# Reading a Loop-Rich Face of Mannose-6-Phosphate Isomerase

The surface covered here is mostly loop, with short stretches of helix and strand at its edges. It mixes histidines, aromatic residues and acidic side chains with small, plain ones. The target is a bacterial mannose-6-phosphate isomerase, possibly one domain of it, and the binder is a 93-residue miniprotein. Every structure and every outcome below is a computed prediction; nothing here has been measured.

Target sequence: MDDKVNLAAKLALLDKPYSPGIVGYLNDLKLVVVKAHGDFVWHKHDDTDDFFLVVKGRLRIELRDRVVELEEGELFVVPRGVEHRPRADEEAHVLLIEPRGTVNTGDAGGELTAEERHI

Starting binder sequence: MSHLEEILKLVEEKAGELLEKELGEEFDMQSWLMANYESEKEVLVALYAKRGKRAAMIPFAYRFKEDKNKSVEEVVDRGLREKGEQLVESLRR

Predicted starting complex, target first:
Amino acid sequence: MDDKVNLAAKLALLDKPYSPGIVGYLNDLKLVVVKAHGDFVWHKHDDTDDFFLVVKGRLRIELRDRVVELEEGELFVVPRGVEHRPRADEEAHVLLIEPRGTVNTGDAGGELTAEERHI
Amino acid sequence: MSHLEEILKLVEEKAGELLEKELGEEFDMQSWLMANYESEKEVLVALYAKRGKRAAMIPFAYRFKEDKNKSVEEVVDRGLREKGEQLVESLRR
Repeated sequence: MDDKVNLAAKLALLDKPYSPGIVGYLNDLKLVVVKAHGDFVWHKHDDTDDFFLVVKGRLRIELRDRVVELEEGELFVVPRGVEHRPRADEEAHVLLIEPRGTVNTGDAGGELTAEERHI
Repeated sequence: MSHLEEILKLVEEKAGELLEKELGEEFDMQSWLMANYESEKEVLVALYAKRGKRAAMIPFAYRFKEDKNKSVEEVVDRGLREKGEQLVESLRR
């Protein structure tokens, strides 16, 4: 059985912006890919840091006082409690690493456990 | 759930009307179920609007426990009152 994950192949299965797919797990963390396009919502996660790694393209992470621009191969960790808004002018491919049960809308979407898409 | 399809259709229609009213432009609108919480008492709906390079996504929650006596229109109108300004400003040239 081949347990290797090819991120590009998994990302090709996604057809909706900001709709994540779980591609694996590391301990209690899920490994998640998402396609970013357009503005997401302002949100924060009170209980977890928010990890972004750009696999392809360019992602901007707006903070209230500055903007962090990520290119392919770059990562940024938004500290817990810090409001942020991802945005991408062109489709960007992003790897997220976050605790199981984290919802990408953060406090904007509530604290409920979501049924999650595995790919 | 019988209300999900109605929510998806109505949020697209009302958000499109809001954007046309505020920005004078027609946007390509899509909506879909983003998450269905295990309780089945809450669903999260994505609303996505695009015109050329301008695009934005806004999540919209329907909480059956709190909203059980409300019409689909009332729930959609509440969501747009809460998040419609953000949607408009994200798409304003």

In the starting model, binder strand 1 lays Trp32 over the target's Lys16 and Pro17. Strand 3 runs beside the target's Asp39, pairing backbone to backbone through Ala55 and Met57, while Met57 also covers the target's Tyr18 and Phe40. In helix 3, Gln86 and Ser90 reach the target's Trp42, Asp39 and Arg85. Each mutant below is compared with the best design so far, which at first is this starting binder.

## 1. V43Q

The edit replaces Val43, in binder strand 2, with glutamine. The mutant is far inferior by the score, and the starting binder stays in place. Val43 has no steady contact with the target to lose, and the mutant's predicted placement is too uncertain to supply new ones. The contacts therefore leave the result unexplained. Glutamine is more polar than valine, which may disturb the binder or its docking, but the model cannot say which.

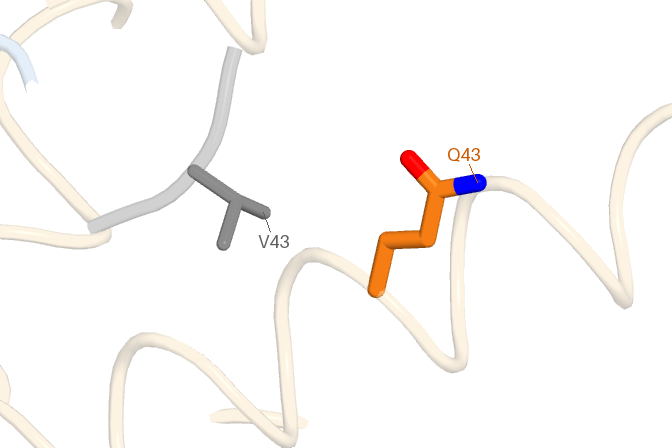
V43Q with the old side chain in gray and the new one in orange; no target residue, which would be blue, lies close enough to be drawn. Throughout, dashed lines are the polar contacts of just the one model drawn; the discussion ignores those that don't recur across predictions.

## 2. E40P

Here Glu40, in the loop before strand 2, becomes proline. The mutant is superior by the score and becomes the best design so far. Glu40 makes no steady contact, whereas Pro40 rests against the target's Thr102. The whole pose also shifts: binder Tyr37 leaves the target's Leu112 and Ala114 for Lys30 and Glu116, binder Leu33 gains Leu112, and binder Pro59 loses Thr105. Proline's rigidity may suit this loop, though with so much moving, the new contact cannot take all the credit.

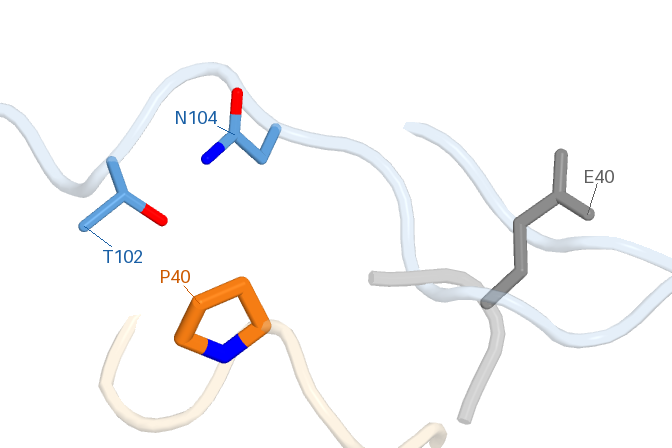
E40P beside the target's Thr102 and Asn104.

## 3. S2A/K53V

Two edits arrive together: Ser2, in helix 1, becomes alanine, and Lys53, in the loop before strand 3, becomes valine. By the score this double mutant is far inferior, so it is dropped. Ser2 only grazes the target's Leu112, and Lys53 lightly touches the target's Asp89 and Glu90. The mutant has no trustworthy placement from which to read new contacts. Valine removes a positive charge near two acidic residues, a plausible cost, but the edits are not separated.

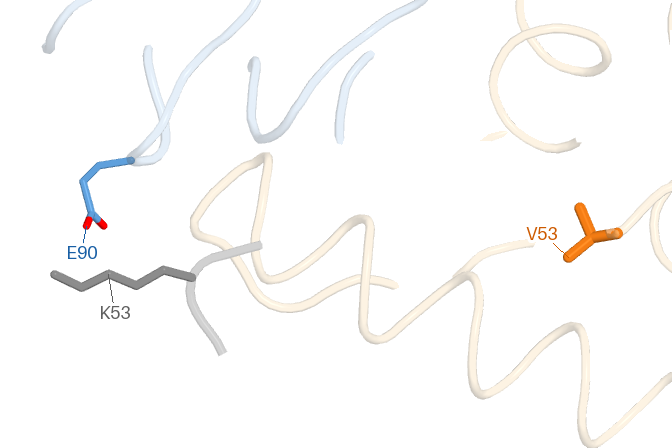
K53V, from the double mutant, near the target's Glu90.

## 4. F64Y

Phe64, in helix 2 of the binder, becomes tyrosine, which adds a hydroxyl to the ring. The mutant is neither superior nor inferior by the score, and it is not carried forward. Phe64 lies against the target's Asp107 and Ala108. Tyr64 keeps Ala108, adds Thr105, Leu112 and Thr113, and hydrogen-bonds to the backbone of Leu112. The longer contact list brings no predicted gain, perhaps because the aromatic ring already does most of the work.

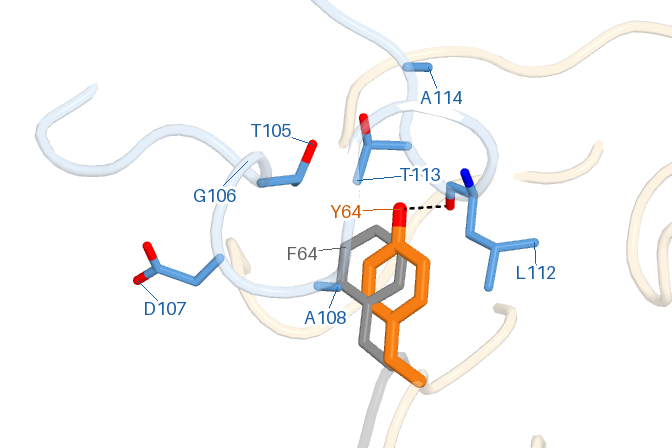
F64Y among target residues including Asp107, Ala108, Leu112 and Thr113.

## 5. V43F

Strand 2 is edited again, with Val43 now becoming phenylalanine. The result is level by the score, and the best design so far is kept. In that design Val43 just reaches the target's Ala114; Phe43 makes fuller contact with Thr113 and Ala114. Meanwhile binder Leu33 gives up its contact with the target's Leu112. The larger nonpolar side chain may gain at one spot roughly what the interface loses at another.

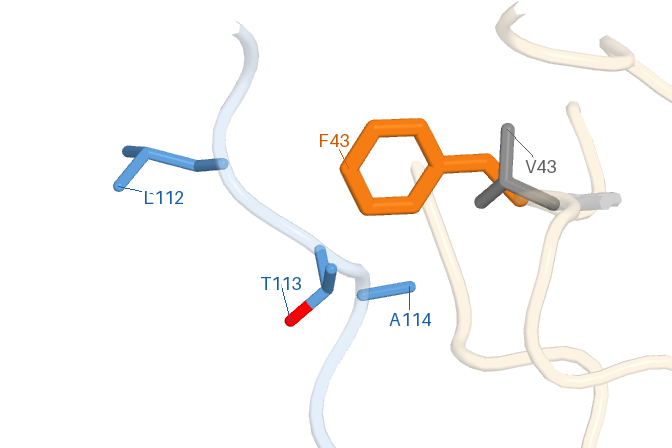
V43F near the target's Leu112, Thr113 and Ala114.

## 6. A35R

Ala35 sits in the loop after strand 1, and this edit makes it arginine. The mutant is inferior by the score and is set aside. Ala35 already touches the target's Glu115 and Glu116. Arg35 holds both and adds a salt bridge with Glu116, while binder Tyr37 gains the target's Glu98 and binder Gln86 gains Trp42. On paper the interface grows, so the contacts do not account for the loss. An apparently ideal charge pairing does not guarantee a better prediction.

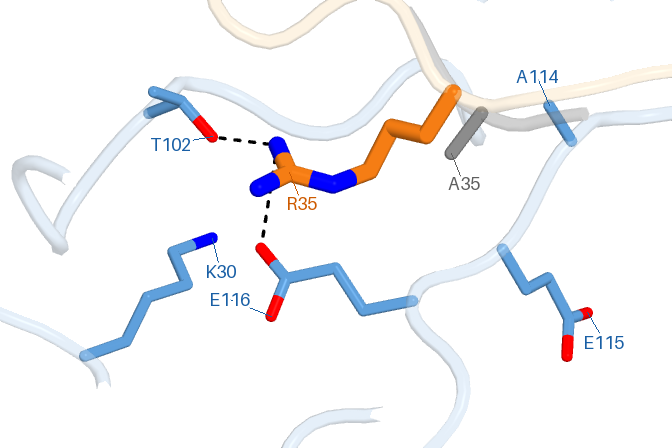
A35R facing the target's Glu115 and Glu116, with Lys30, Thr102 and Ala114 nearby.

## 7. F64L

Back in helix 2, Phe64 becomes leucine, exchanging an aromatic ring for a smaller nonpolar side chain. By the score it comes out even with the best design so far, which remains unchanged. Leu64 still covers the target's Ala108 but no longer Asp107, and binder Leu33 loses the target's Leu112. As tyrosine is also level here, the ring itself seems not to be essential; what the three residues share is a sizeable side chain against Ala108.

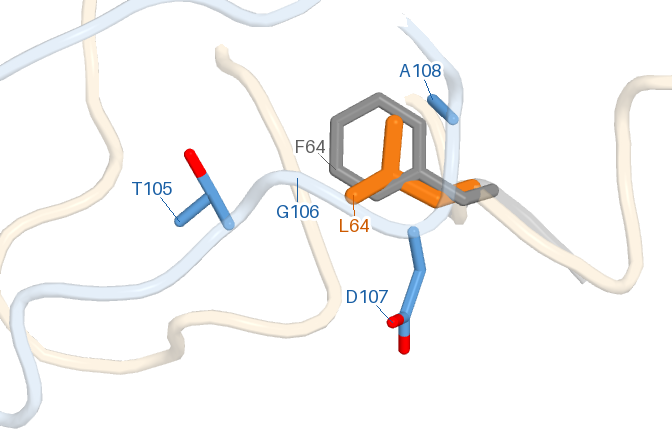
F64L near the target's Thr105, Gly106, Asp107 and Ala108.

## 8. K50S

Lys50, in binder strand 2, is shortened to serine. The mutant proves far inferior by the score and is not kept. Lys50 lies along the target's His37, and that contact is the only one it makes. With serine the prediction offers no dependable placement, so nothing can be compared directly. Serine is much shorter and carries no charge, and may simply leave His37 uncovered.

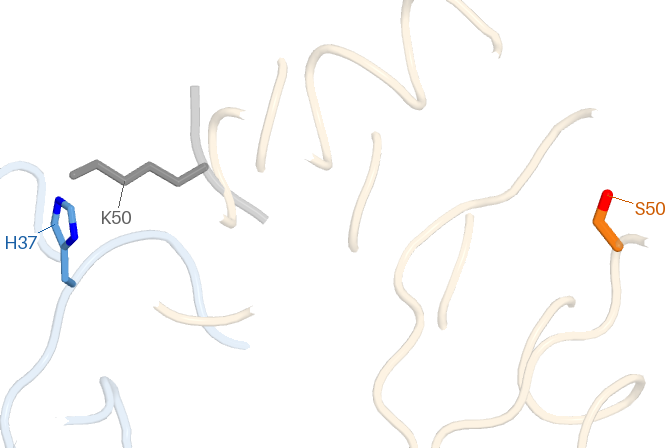
K50S near the target's His37.

## 9. A55R

In strand 3, Ala55 becomes arginine. This mutant is superior by the score and replaces the best design so far. Ala55 offers only its backbone, hydrogen-bonded to the backbone of the target's Asp39. Arg55 keeps that pairing, and its side chain adds a hydrogen bond to the target's His37 and packs against it. Nearby, binder Tyr48 switches its hydrogen bond from the His37 side chain to the His37 backbone, and binder Lys50 lets go of His37. A long, polar side chain probably uses this histidine better than a methyl group can.

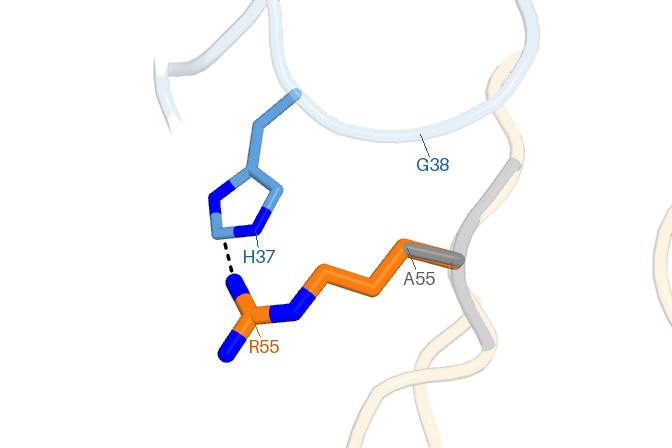
A55R reaching the target's His37 and Gly38.

## 10. E38R/S90T

Glu38, in the loop after strand 1, becomes arginine, and Ser90, in helix 3, becomes threonine. The pair is inferior by the score, and neither edit is retained. Glu38 hydrogen-bonds to the target's His45; Arg38 still packs there and adds a hydrogen bond to Thr48 and a salt bridge with Asp50. Thr90 keeps its hydrogen bond to the target's Arg85 but loses the one to Asp39. Binder Tyr37 also gains Ile22 and the backbone of Arg117. That lost bond may matter, but the two edits cannot be told apart.

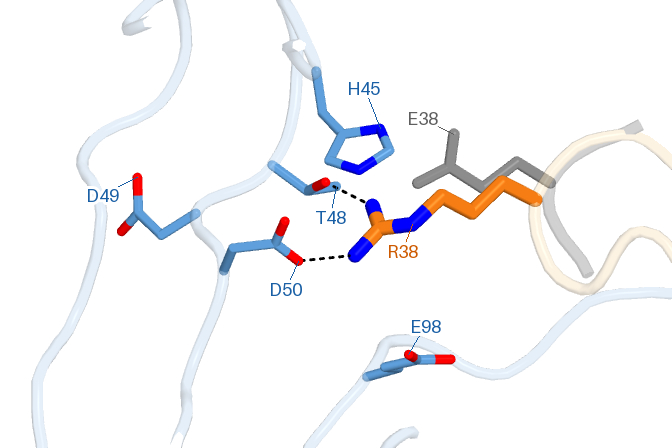
E38R, from the double mutant, near the target's His45, Thr48, Asp49, Asp50 and Glu98.

## 11. P40L

The loop proline at position 40 is now replaced by leucine. By the score the mutant is far inferior, and Pro40 stays. Pro40 touches the target's Thr102, while Leu40 comes with no reliable placement to examine. Leucine is also nonpolar and is no smaller, so greasiness alone does not seem to be what this position needs. Proline's stiffness is the likelier asset, a reading that also fits the earlier change from glutamate.

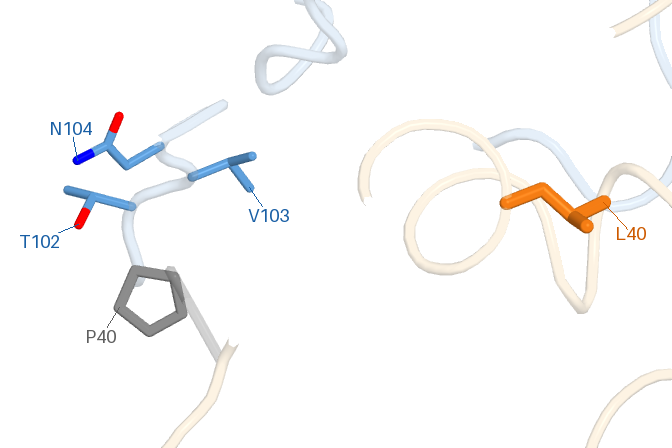
P40L near the target's Thr102, Val103 and Asn104.

## 12. L33Q/R55I

Leu33, in strand 1, becomes glutamine, and Arg55, in strand 3, becomes isoleucine. The double mutant is far inferior by the score and is discarded. Gln33 packs on the target's Ala114, which Leu33 only brushes. Ile55 keeps the backbone pairing with Asp39 and covers the target's His37 and Gly38, but cannot hydrogen-bond to His37 through its side chain. Binder Tyr48 loses its bond to the His37 backbone too, while binder Phe64 gains Leu112. Losing polar contact at His37 is a reasonable suspect, though the share of each edit is unknown.

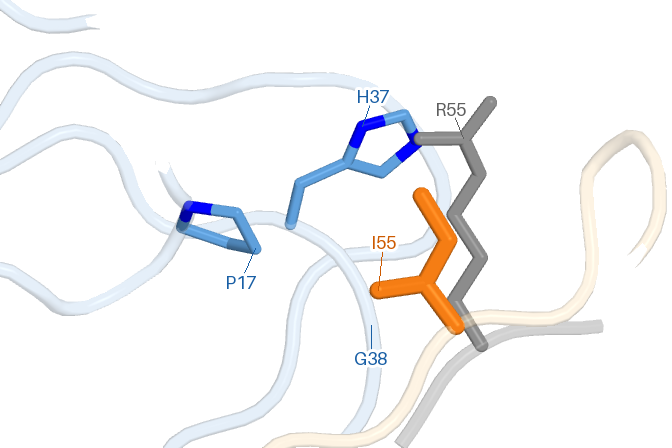
R55I, from the double mutant, near the target's Pro17, His37 and Gly38.

## 13. Y37S/F64Y

Two edits combine: Tyr37, in the loop after strand 1, becomes serine, and Phe64, in helix 2, becomes tyrosine. Together they are superior by the score, and both are carried forward. Tyr37 covers the target's Pro20, Lys30 and Glu116; Ser37 gives up Pro20, stays against Glu116 and hydrogen-bonds to Lys30. Tyr64 hydrogen-bonds to the backbone of the target's Ala108 and packs on Ala108, Glu111 and Leu112. F64Y alone was level in an earlier background, which hints that Y37S or the pairing matters, but Y37S is never isolated.

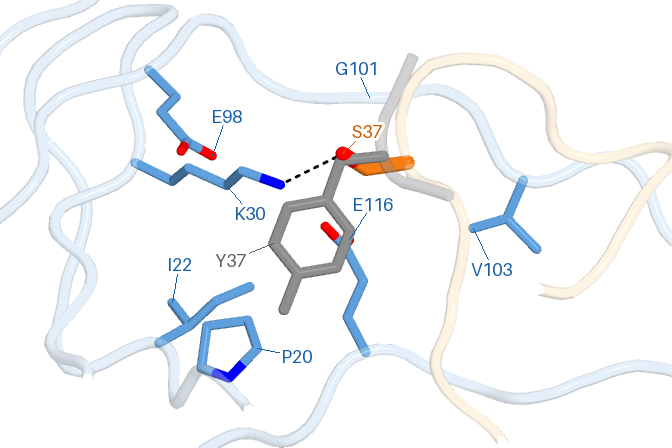
Y37S, from the double mutant, near the target's Pro20, Lys30, Glu116 and neighboring residues.

## 14. V43Q/M57A

Val43, in strand 2, becomes glutamine, while Met57, in strand 3, becomes alanine. The combination is far inferior by the score, leaving the best design so far in place. Gln43 trades the target's Thr113 for Leu112, stays on Ala114 and hydrogen-bonds to its backbone. Ala57 keeps the contacts of Met57: the target's Tyr18 and Phe40, and the backbone pairing with Asp39. The list of contacts hides any loss. Alanine's smaller nonpolar surface may weaken the packing, but this mutant cannot assign blame.

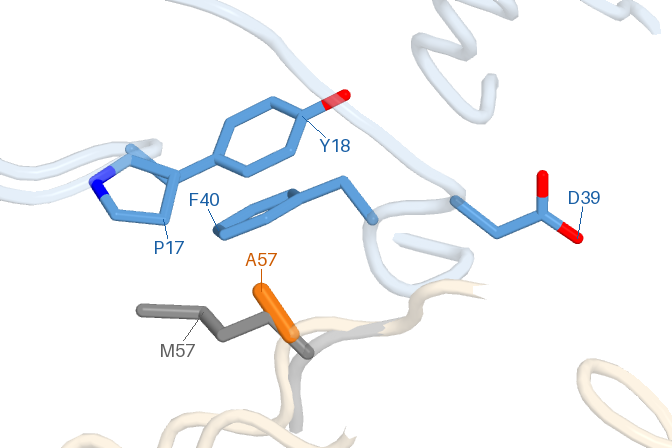
M57A, from the double mutant, near the target's Pro17, Tyr18, Asp39 and Phe40.

## 15. E38A

Glu38, in the loop after strand 1, is cut back to alanine. The outcome is level by the score, and the edit is not adopted. Glu38 hydrogen-bonds to the target's His45, while Ala38 makes no steady contact at all. The bond therefore seems to contribute little to the prediction, perhaps because a polar side chain pays to leave water before it can bond.

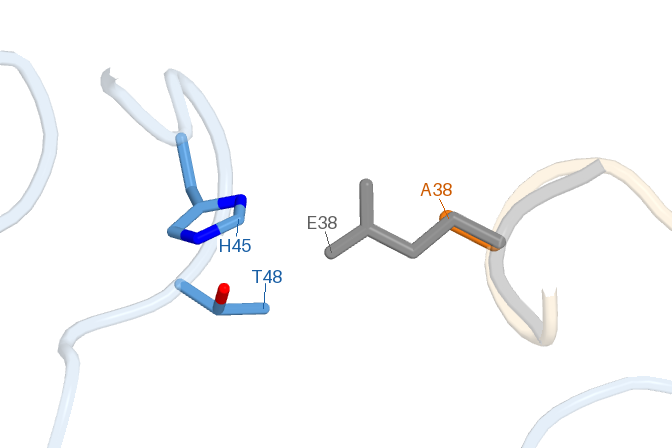
E38A near the target's His45 and Thr48.

## 16. M57A

Met57, in strand 3, becomes alanine with no other edit. The mutant is inferior by the score and is rejected. Ala57 still touches the target's Tyr18 and Phe40 and keeps its backbone pairing with Asp39, so the named contacts are the same as before. What changes is size: alanine has far less nonpolar surface to set against two aromatic rings, which likely explains the loss.

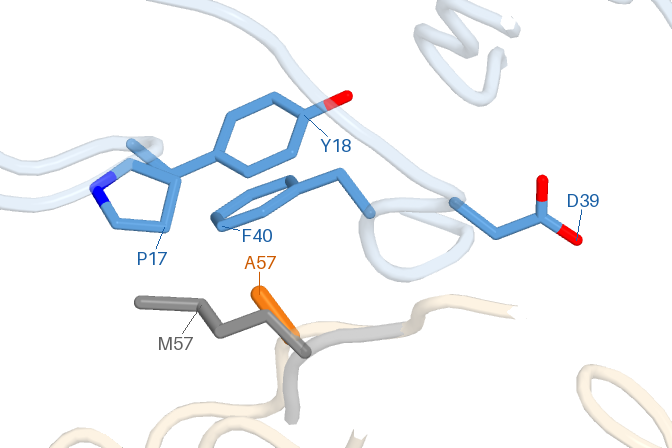
M57A alone, near the target's Pro17, Tyr18, Asp39 and Phe40.

## 17. M34E

In strand 1, Met34 becomes glutamate. This one is far inferior by the score, and methionine remains. Met34 packs on the target's Ser19. Glu34 does so as well and even adds a hydrogen bond to it, so the contacts alone would suggest no harm. A charge where a nonpolar side chain sat may be costly to bury, and one hydrogen bond evidently does not make up for it in the prediction.

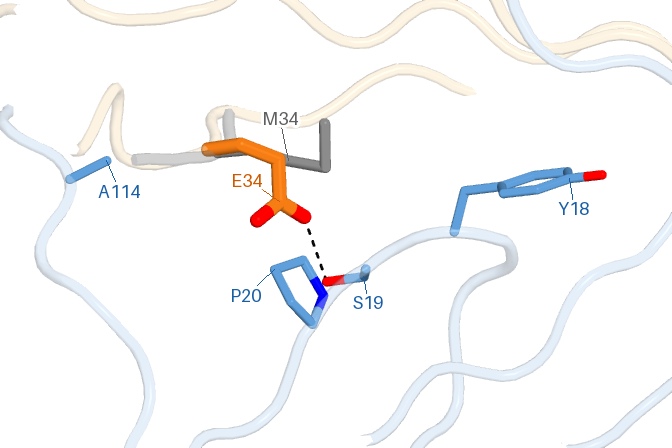
M34E near the target's Tyr18, Ser19, Pro20 and Ala114.

## 18. V43Q

Val43, in strand 2, becomes glutamine, this time by itself in the improved background. It is level by the score and is not carried forward. Gln43 keeps Val43's packing on the target's Thr113 and Ala114 and adds a hydrogen bond to the backbone of Ala114. The same edit was far inferior in the starting binder, where Val43 had no steady contact. The surroundings thus appear to decide whether glutamine is tolerated here.

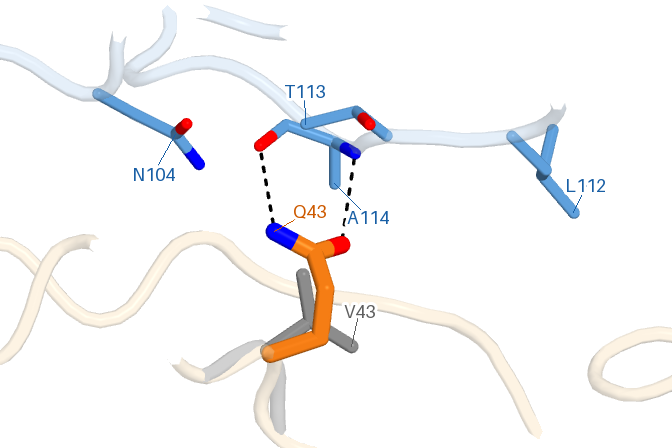
V43Q near the target's Asn104, Leu112, Thr113 and Ala114.

## 19. P59A

Pro59, near the end of the interface on strand 3, becomes alanine. The mutant is inferior by the score, and proline is kept. Pro59 packs on the target's Phe40 and Val41; Ala59 only skims Val41. Binder Met34 loses Ser19 and binder Val43 loses Ala114, although binder Leu33 gains Leu112. The smaller side chain probably leaves this nonpolar patch less well covered.

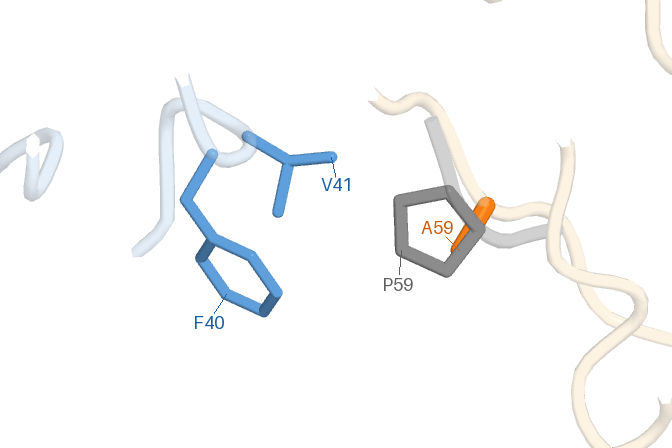
P59A near the target's Phe40 and Val41.

## The best design overall

The best design is the one reached with Y37S/F64Y, which also carries E40P and A55R. It is far superior to the starting binder by the score, and its predicted interface is confident.

Best binder sequence: MSHLEEILKLVEEKAGELLEKELGEEFDMQSWLMANSESPKEVLVALYAKRGKRRAMIPFAYRYKEDKNKSVEEVVDRGLREKGEQLVESLRR

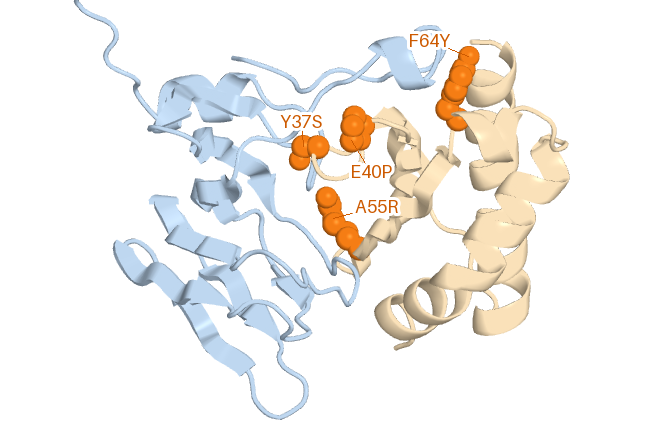
The whole complex, with the target pale blue, the binder pale orange, and the side chains that differ from the start shown as orange spheres.

## What this target wants from a binder

The predictions favor a binder whose strand 3 runs beside the target's Asp39. At position 55 they favor arginine, which reaches His37; alanine does less well, and isoleucine fails alongside a second edit. Positions 57 and 59 want nonpolar bulk, methionine and proline, over the target's Tyr18, Phe40 and Val41; alanine is too small at either.

Position 34 favors methionine over a charged glutamate. Position 40 favors proline over both glutamate and leucine, so loop stiffness probably counts. Position 35 favors small alanine over arginine, despite the acidic neighbors. Lysine at 50 outdoes serine, though this was tried only before Arg55 arrived. Lysine at 53 and serine at 90 look worth keeping, but were changed only alongside other edits, as was serine at 37, which arrived with Tyr64.

Some positions are forgiving. Position 64 accepts phenylalanine, tyrosine or leucine, position 38 accepts glutamate or alanine, and position 43 accepts phenylalanine and, in the later background, glutamine.

Above all, avoid trimming nonpolar side chains that cover the target's aromatic residues, and avoid trusting an added hydrogen bond or salt bridge on its own: several mutants gain one without any predicted benefit.